The target is Cupin, from Actinocatenispora.

Target sequence: MPALSYADAPTVEAHGISARPMAVPSRGSTELAIWYLTVPPHSDPQQHSVDREEVFVVRSGVLSGHIDGAAVAAGPGDALLVPPGVEFAVGNSGDEPAVALVCTSAGVTATVQGAPVTPPWSR

Starting minibinder sequence: NKRKPLMSEGEREEFKREADALIDEYLKDDPKAQLFAILLSGQVDVLIDEGATIEELREAVAPARIKNPDLYEELMKLLERYHDAGLIAN

Computed backbone of the complex, before any changes:
Amino acid sequence: MPALSYADAPTVEAHGISARPMAVPSRGSTELAIWYLTVPPHSDPQQHSVDREEVFVVRSGVLSGHIDGAAVAAGPGDALLVPPGVEFAVGNSGDEPAVALVCTSAGVTATVQGAPVTPPWSR
Amino acid sequence: NKRKPLMSEGEREEFKREADALIDEYLKDDPKAQLFAILLSGQVDVLIDEGATIEELREAVAPARIKNPDLYEELMKLLERYHDAGLIAN
């Protein structure tokens, strides 16, 4: 079982959002999907749900938004917990990038207004 | 488990550019579709670099029909064109 190098992890970027898969099925995990997520300053949150429990552990900056209608904010060292099936929208209203470690189950599917889509960084 | 794309690096970049242009054309002015556009674009990019089969790519594109049927049709036409040219695996 090798160490999964941060330096060797691929980066998946789209529209300012940057994700770096760490422990995901394409890198040998079987049960978990774990990636770093970088959210640029002043990023508008987008409402969606995921079909598996998802946790954001904040490394730097601040994530803020709503989970199941309740306002949330998390700074470095804090975690946000999203239960399966609830709508949430988490973004970055601050002036600095926010970085979080995202942890969920392998095989997670996002739903955006009824349209299922697999986050590319969770594969 | 170690698939190799049939497309060259340049061909994959051209495909990604064409797919992104379609996604942008149909979704850029829909504020409710921006996360979907991001995720779809990224999924297509990853699948193309992995050498995904035509069926895997069709499956990845299928949810676009829910958001914008015209985008879905154009993405399917793009996939079939590259597949017919021998650039996407069966």

Every structure and outcome described here comes from prediction, and no binding has been measured.

## Design 1: Q34F

The starting sequence is the first baseline. Its Q34, on helix 2, only grazes target Q46, and here becomes phenylalanine. The design ranks lower. F34 packs against target H15 and Q46, so added contact does not guarantee a better interface. The ring may be a poor substitute for an amide beside these polar residues.

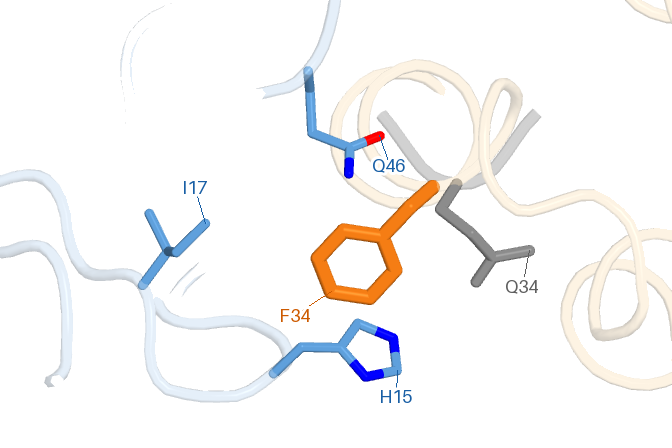
Q34F is shown near target H15, I17 and Q46, with the old side chain gray, the new one orange and target residues blue. Throughout, dashed lines are the polar contacts of just the one model drawn; the text follows the consensus of the predictions, so the two can differ.

## Design 2: L40V+Q43R

Both changes fall on helix 2, where L40 brushes target V117, and Q43 lies at the edge of target V117, T118 and P120. The modelled interface deteriorates sharply, and the binder can no longer be placed with confidence. Valine is less favorable in a helix, and arginine brings a positive charge near target R123. Either or both could be responsible.

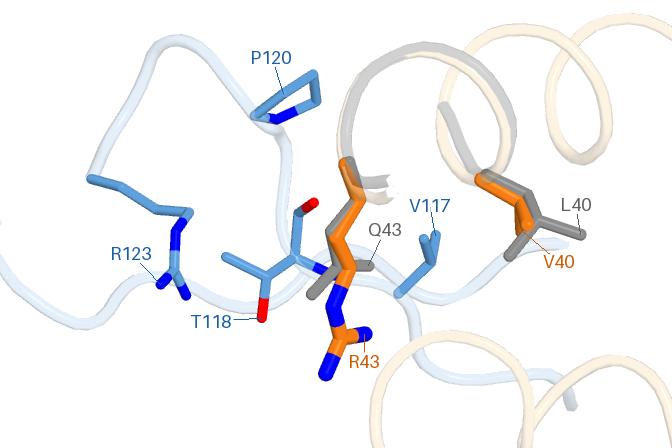
L40V+Q43R is laid onto the baseline's pose, with target V117, T118, P120 and R123.

## Design 3: L47E

Binder L47, further along helix 2, makes only slight contact with target R123. With glutamate here, the modelled interaction gets weaker and the pose is uncertain. An acid near an arginine could in principle form a salt bridge, but binder E50 already pairs with R123. Leucine may matter more for the binder's own packing than for its light touch on the target.

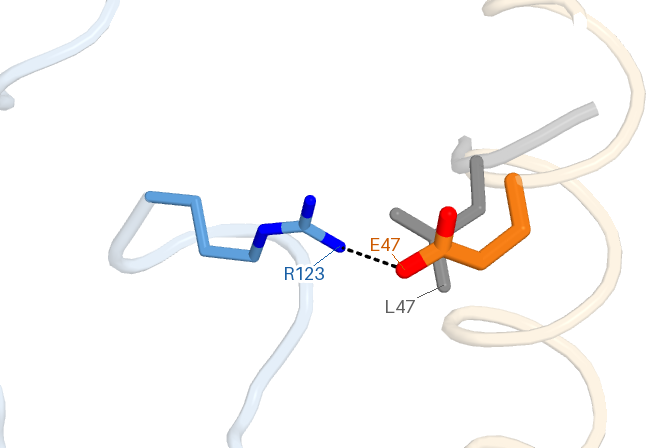
L47E is shown beside target R123.

## Design 4: F36R

F36, on the binder's helix 2, rests against target V112, A115 and V117. The arginine design ranks far lower, with no dependable pose. Those target side chains are all nonpolar and offer nothing to balance a charge. The likely cost is the loss of a ring that fits this hydrophobic surface.

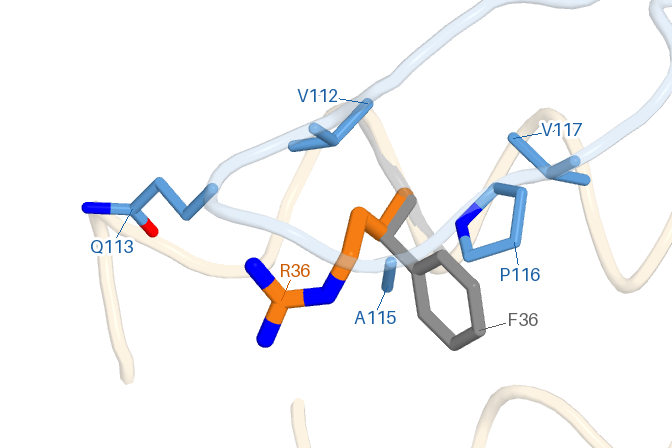
F36R is overlaid on the baseline's pose, with target V112, A115 and V117 among the residues drawn.

## Design 5: P63S

On helix 3, binder P63 packs against target P116. Serine makes the modelled interaction much weaker and leaves the binding arrangement unresolved. Proline offers a compact nonpolar ring and also restricts the backbone. Serine does neither, so the change may cost both the ring-to-ring contact and the local shape of the helix.

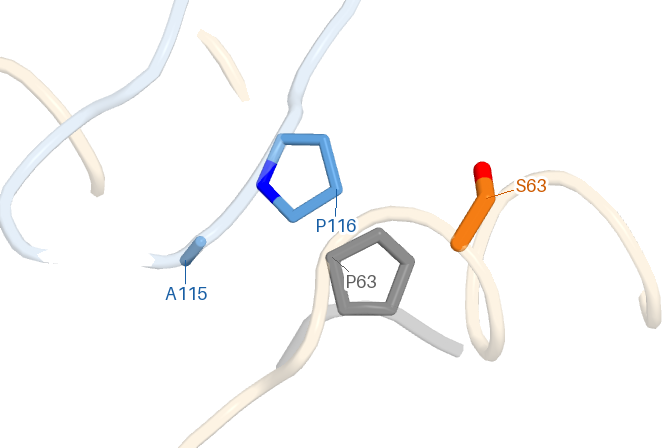
P63S is laid onto the baseline's pose beside target A115 and P116.

## Design 6: E18Q+R81K

Binder E18 on helix 1 and R81 on helix 4 have no consistent contact with the target. The ranking is essentially unchanged. Q18 and K81 also stay clear of the interface, which probably explains why these conservative changes pass unnoticed. Neither is carried forward.

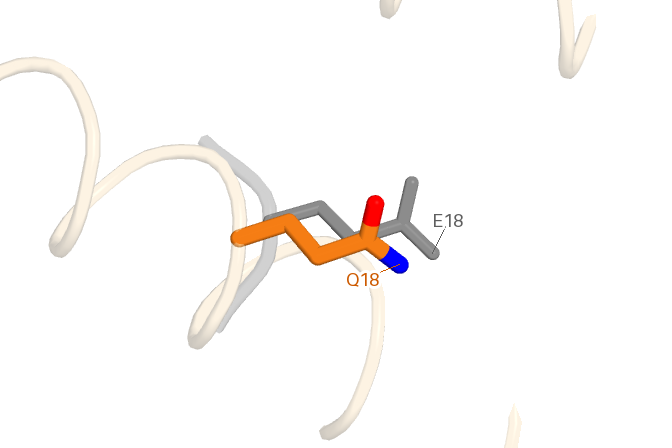
E18Q is shown, with no target residue near enough to draw.

## Design 7: K32T

K32, early in the binder's helix 2, leans on target Q113. Shortening it to threonine leaves the modelled interface about as good as before. T32 still packs against Q113, suggesting that this contact needs neither lysine's length nor its charge. The baseline keeps K32.

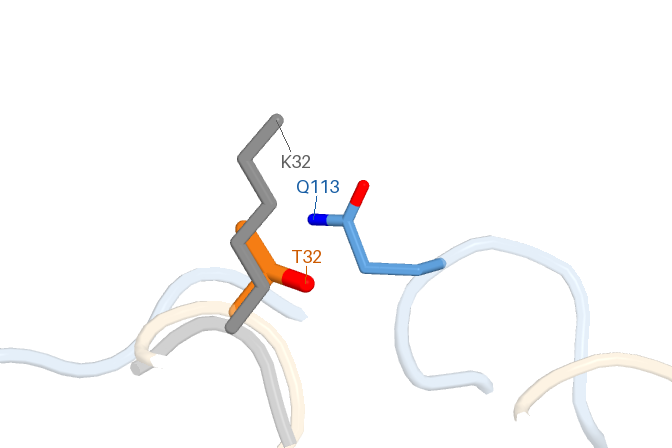
K32T is shown next to target Q113.

## Design 8: L35Y+P63A

Binder L35, on helix 2, packs against target Q46, H48 and V112, and its backbone hydrogen-bonds to Q46. P63 supplies the helix 3 contact with target P116. Changing both makes the modelled interface deteriorate badly, and no reliable pose emerges. Tyrosine may be too large for the leucine's site. However, losing P63 was very costly by itself in design 5, so this result cannot establish the effect of L35Y.

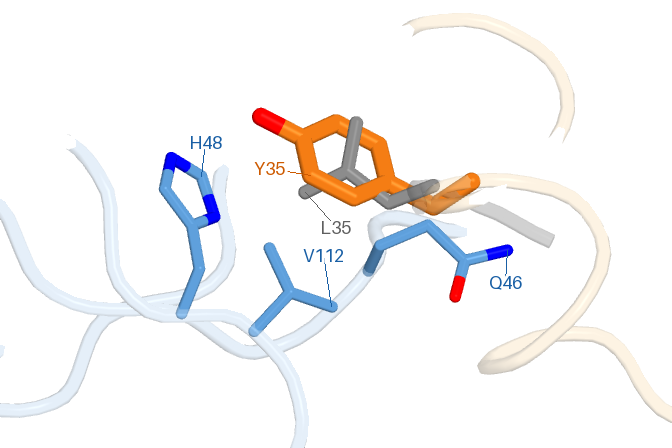
L35Y is shown among target Q46, H48 and V112.

## Design 9: A33Q+P63E

A33, on the binder's helix 2, lightly touches target Q46 and Q113, while P63 sits against target P116. This design ranks far below the baseline, and its position on the target is uncertain. Serine, alanine and glutamate at 63 have now each appeared in a design with a large drop. The missing proline is the simplest shared explanation, although A33Q could contribute here.

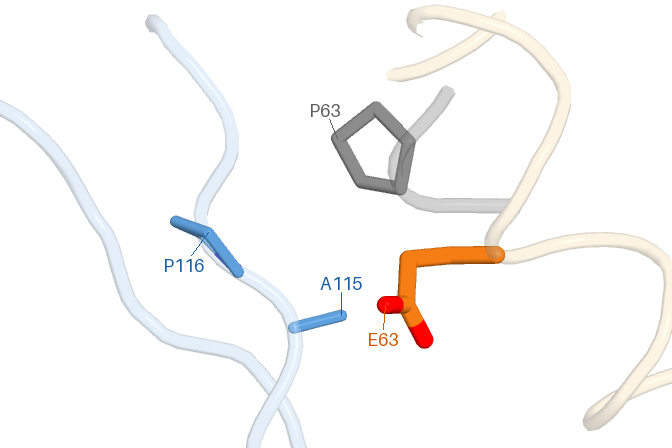
P63E is shown with target A115 and P116.

## Design 10: I38F

Binder I38 packs against target A14 and H15 from helix 2. The modelled interaction weakens with phenylalanine, and the prediction does not settle on a trustworthy pose. Both side chains are hydrophobic, so shape is the more likely issue: a broad, flat ring may not fit where the compact, branched isoleucine does.

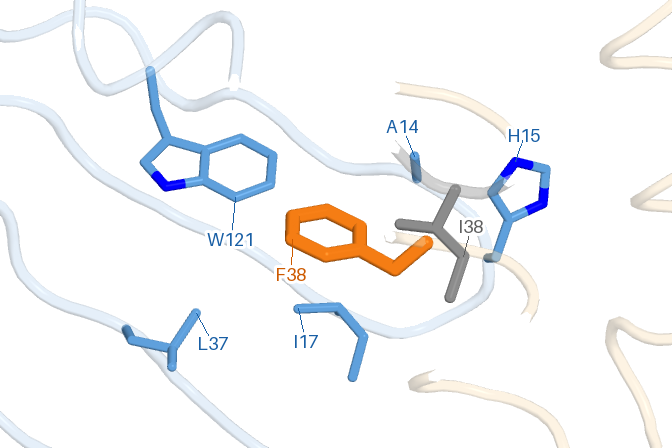
I38F is shown with target A14, H15, I17, L37 and W121.

## Design 11: P31L

P31, near the start of the binder's helix 2, just reaches target Q46. Leucine neither raises nor lowers the ranking appreciably. L31 has the same glancing contact, so this side chain seems to contribute little, unlike the proline at 63. The change is not kept.

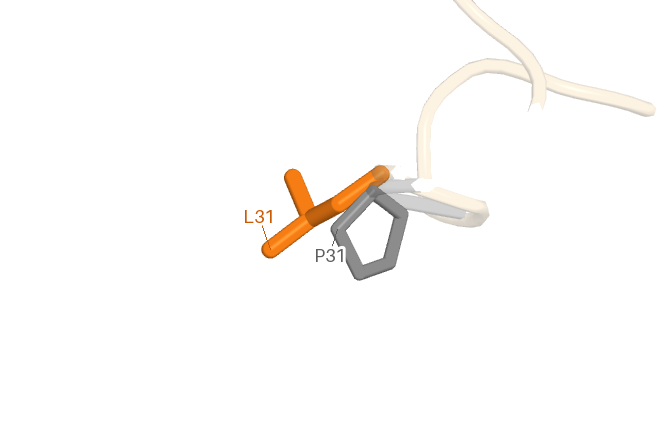
P31L is shown, with no target residue within drawing distance.

## Design 12: L47Y

Binder L47, at the fringe of target R123, now becomes tyrosine. The design ranks lower and lacks a well-defined pose. Aromatic rings can stack against arginine, but no such benefit is evident. As with glutamate, the replacement may disturb packing that leucine provides within the binder.

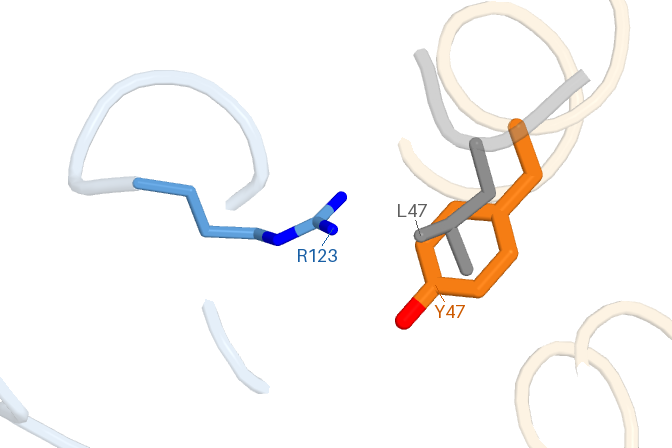
L47Y is shown near target R123.

## Design 13: A33H

Histidine replaces the small binder A33, which skims target Q46 and Q113. The modelled interface deteriorates, and the binder's placement becomes doubtful. There may be little room for a larger side chain here. That would also fit the A33Q design, though its accompanying P63E prevents a clean comparison.

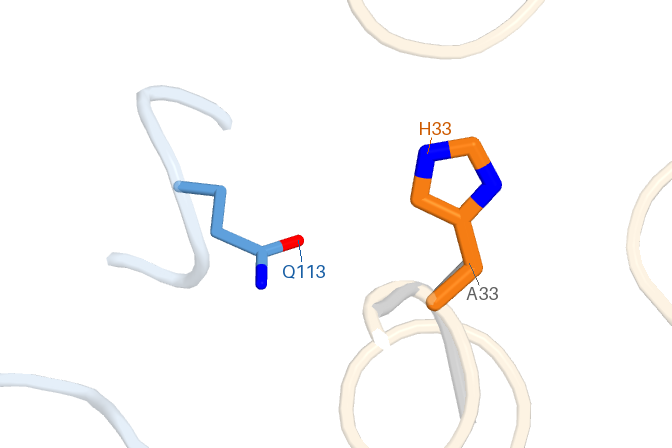
A33H is shown beside target Q113.

## Design 14: L47V

This change keeps binder position 47 hydrophobic but shortens the leucine that brushes target R123. The modelled interaction gets weaker, with no convincing pose. Acidic, aromatic and smaller aliphatic replacements have all ranked lower. The faint target contact does not explain this, but leucine's particular shape and strong helix preference may support the end of helix 2.

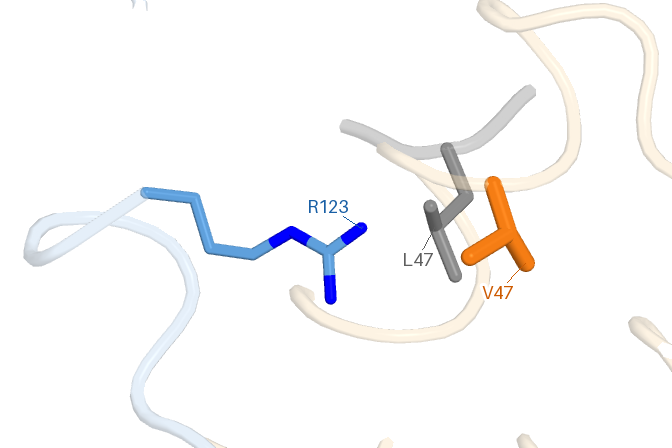
L47V is shown with target R123.

## Design 15: L39M+V46L

On helix 2, binder L39 packs against target V117, P119 and W121, while binder V46 only grazes target P120 and R123. The modelled interface improves, and this design becomes the baseline.

M39 retains the leucine's partners and also reaches target A110 and P120. L46 now packs properly against target P120 and R123. Both new side chains extend further while staying nonpolar, which probably lets them fill space along this proline-rich stretch. Neither change is tested alone, so the gain belongs to the pair.

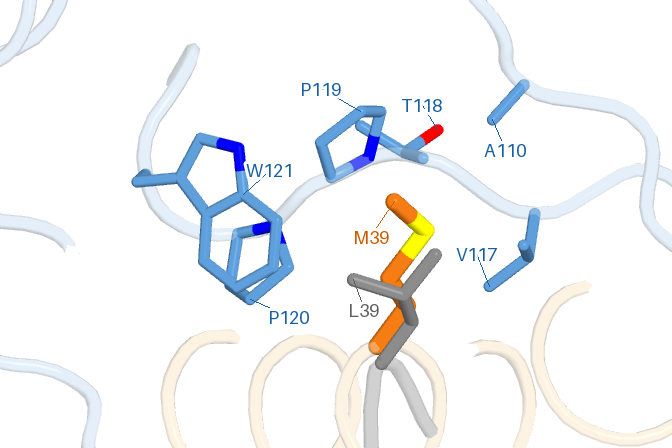
L39M is shown with target A110, V117, T118, P119, P120 and W121.

## Design 16: F36W+Q43S

In the new baseline, binder F36 covers target V112, A115 and V117, and binder Q43 hydrogen-bonds to the backbone of target T118. The double change ranks much lower, and the complex cannot be modelled with confidence. Tryptophan may overfill a site suited to phenylalanine, while serine is probably too short to preserve the hydrogen bond. Their separate effects are unknown, and both changes are dropped.

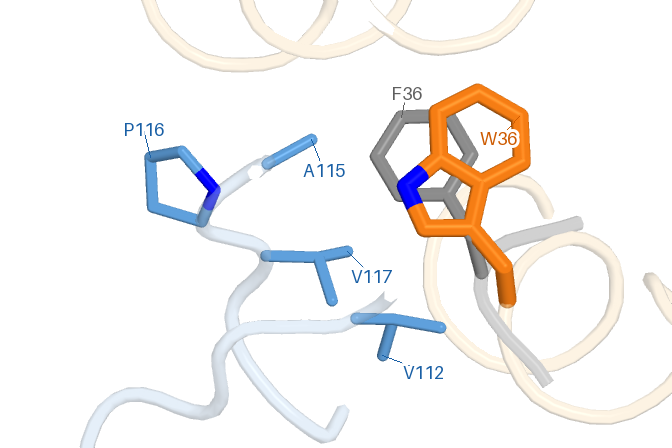
F36W is shown against target V112, A115, P116 and V117.

## Design 17: E50D+I66N

Binder E50, on helix 2, forms a salt bridge with target R123, and I66, on helix 3, packs against target G114 and A115. With both replaced, the modelled interaction gets far weaker and no secure pose remains. Aspartate keeps the charge but has less reach, and asparagine puts a polar group where a hydrophobic one fitted. Either could account for the loss.

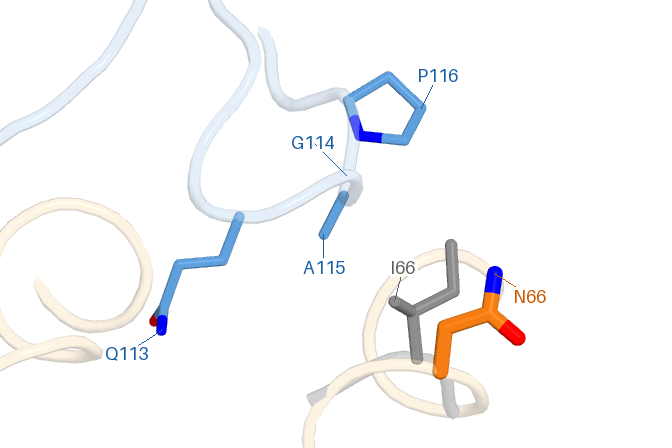
I66N is shown with the variant laid onto the baseline's pose, near target Q113, G114, A115 and P116.

## Design 18: K67I

K67, on the binder's helix 3, hydrogen-bonds to target Q113 and packs against Q113 and A115. Isoleucine improves the modelled interface greatly, and the change is kept.

I67 gives up the hydrogen bond but still packs against both target residues. An exposed hydrogen bond competes with water and can be worth little. A less flexible, nonpolar side chain may cover A115 at lower cost, extending the hydrophobic surface of binder I66. This explanation remains an inference, since the packing partners are unchanged.

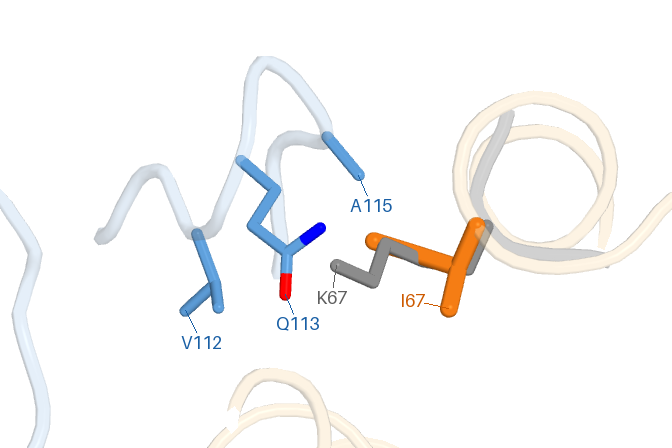
K67I is shown with target V112, Q113 and A115.

## What this target wants from a binder

The best design carries L39M+V46L+K67I. It ranks far above the start and has a confidently predicted interface.

Final sequence: NKRKPLMSEGEREEFKREADALIDEYLKDDPKAQLFAIMLSGQVDLLIDEGATIEELREAVAPARIINPDLYEELMKLLERYHDAGLIAN

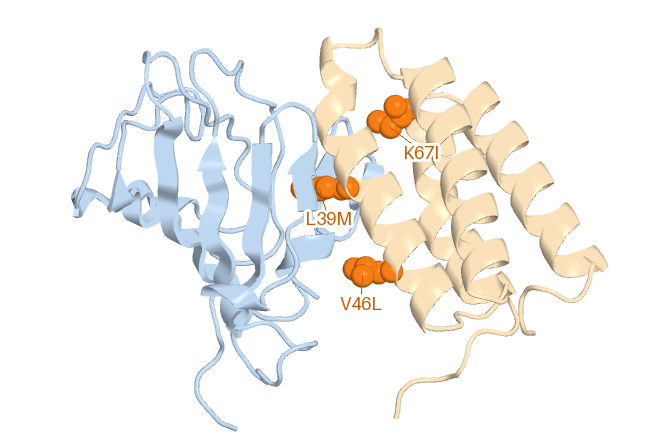
The whole final complex shows the target in pale blue, the binder in pale orange and the changed side chains as orange spheres.

The predictions favor well-fitted hydrophobic side chains along binder helix 2. L35 and F36 meet target V112, with F36 extending over A115 and V117. I38 lies against target A14, H15 and W121. The longer M39 and L46, favored as a pair, together cover target A110, V117, P119, P120, W121 and R123.

On helix 3, the predictions favor proline at 63 against target A115 and P116, and isoleucine over lysine at 67 against target Q113 and A115. Binder I66 adds nonpolar cover over target G114 and A115.

Polar contacts accompany this packing. The backbone of binder P31, Q34 and L35 hydrogen-bonds to target Q46, binder Q43 reaches the backbone of target T118, and binder E50 pairs with target R123. Keeping L35, Q43, E50 and I66 is prudent, although each was changed only alongside another residue.

The predictions disfavor a charge at binder position 36, loss of the proline at 63, and rings at 33, 34 or 38. They also favor retaining L47 despite its slight target contact. Binder positions 18, 31, 32 and 81 tolerate the changes tried, but offer no predicted gain from them.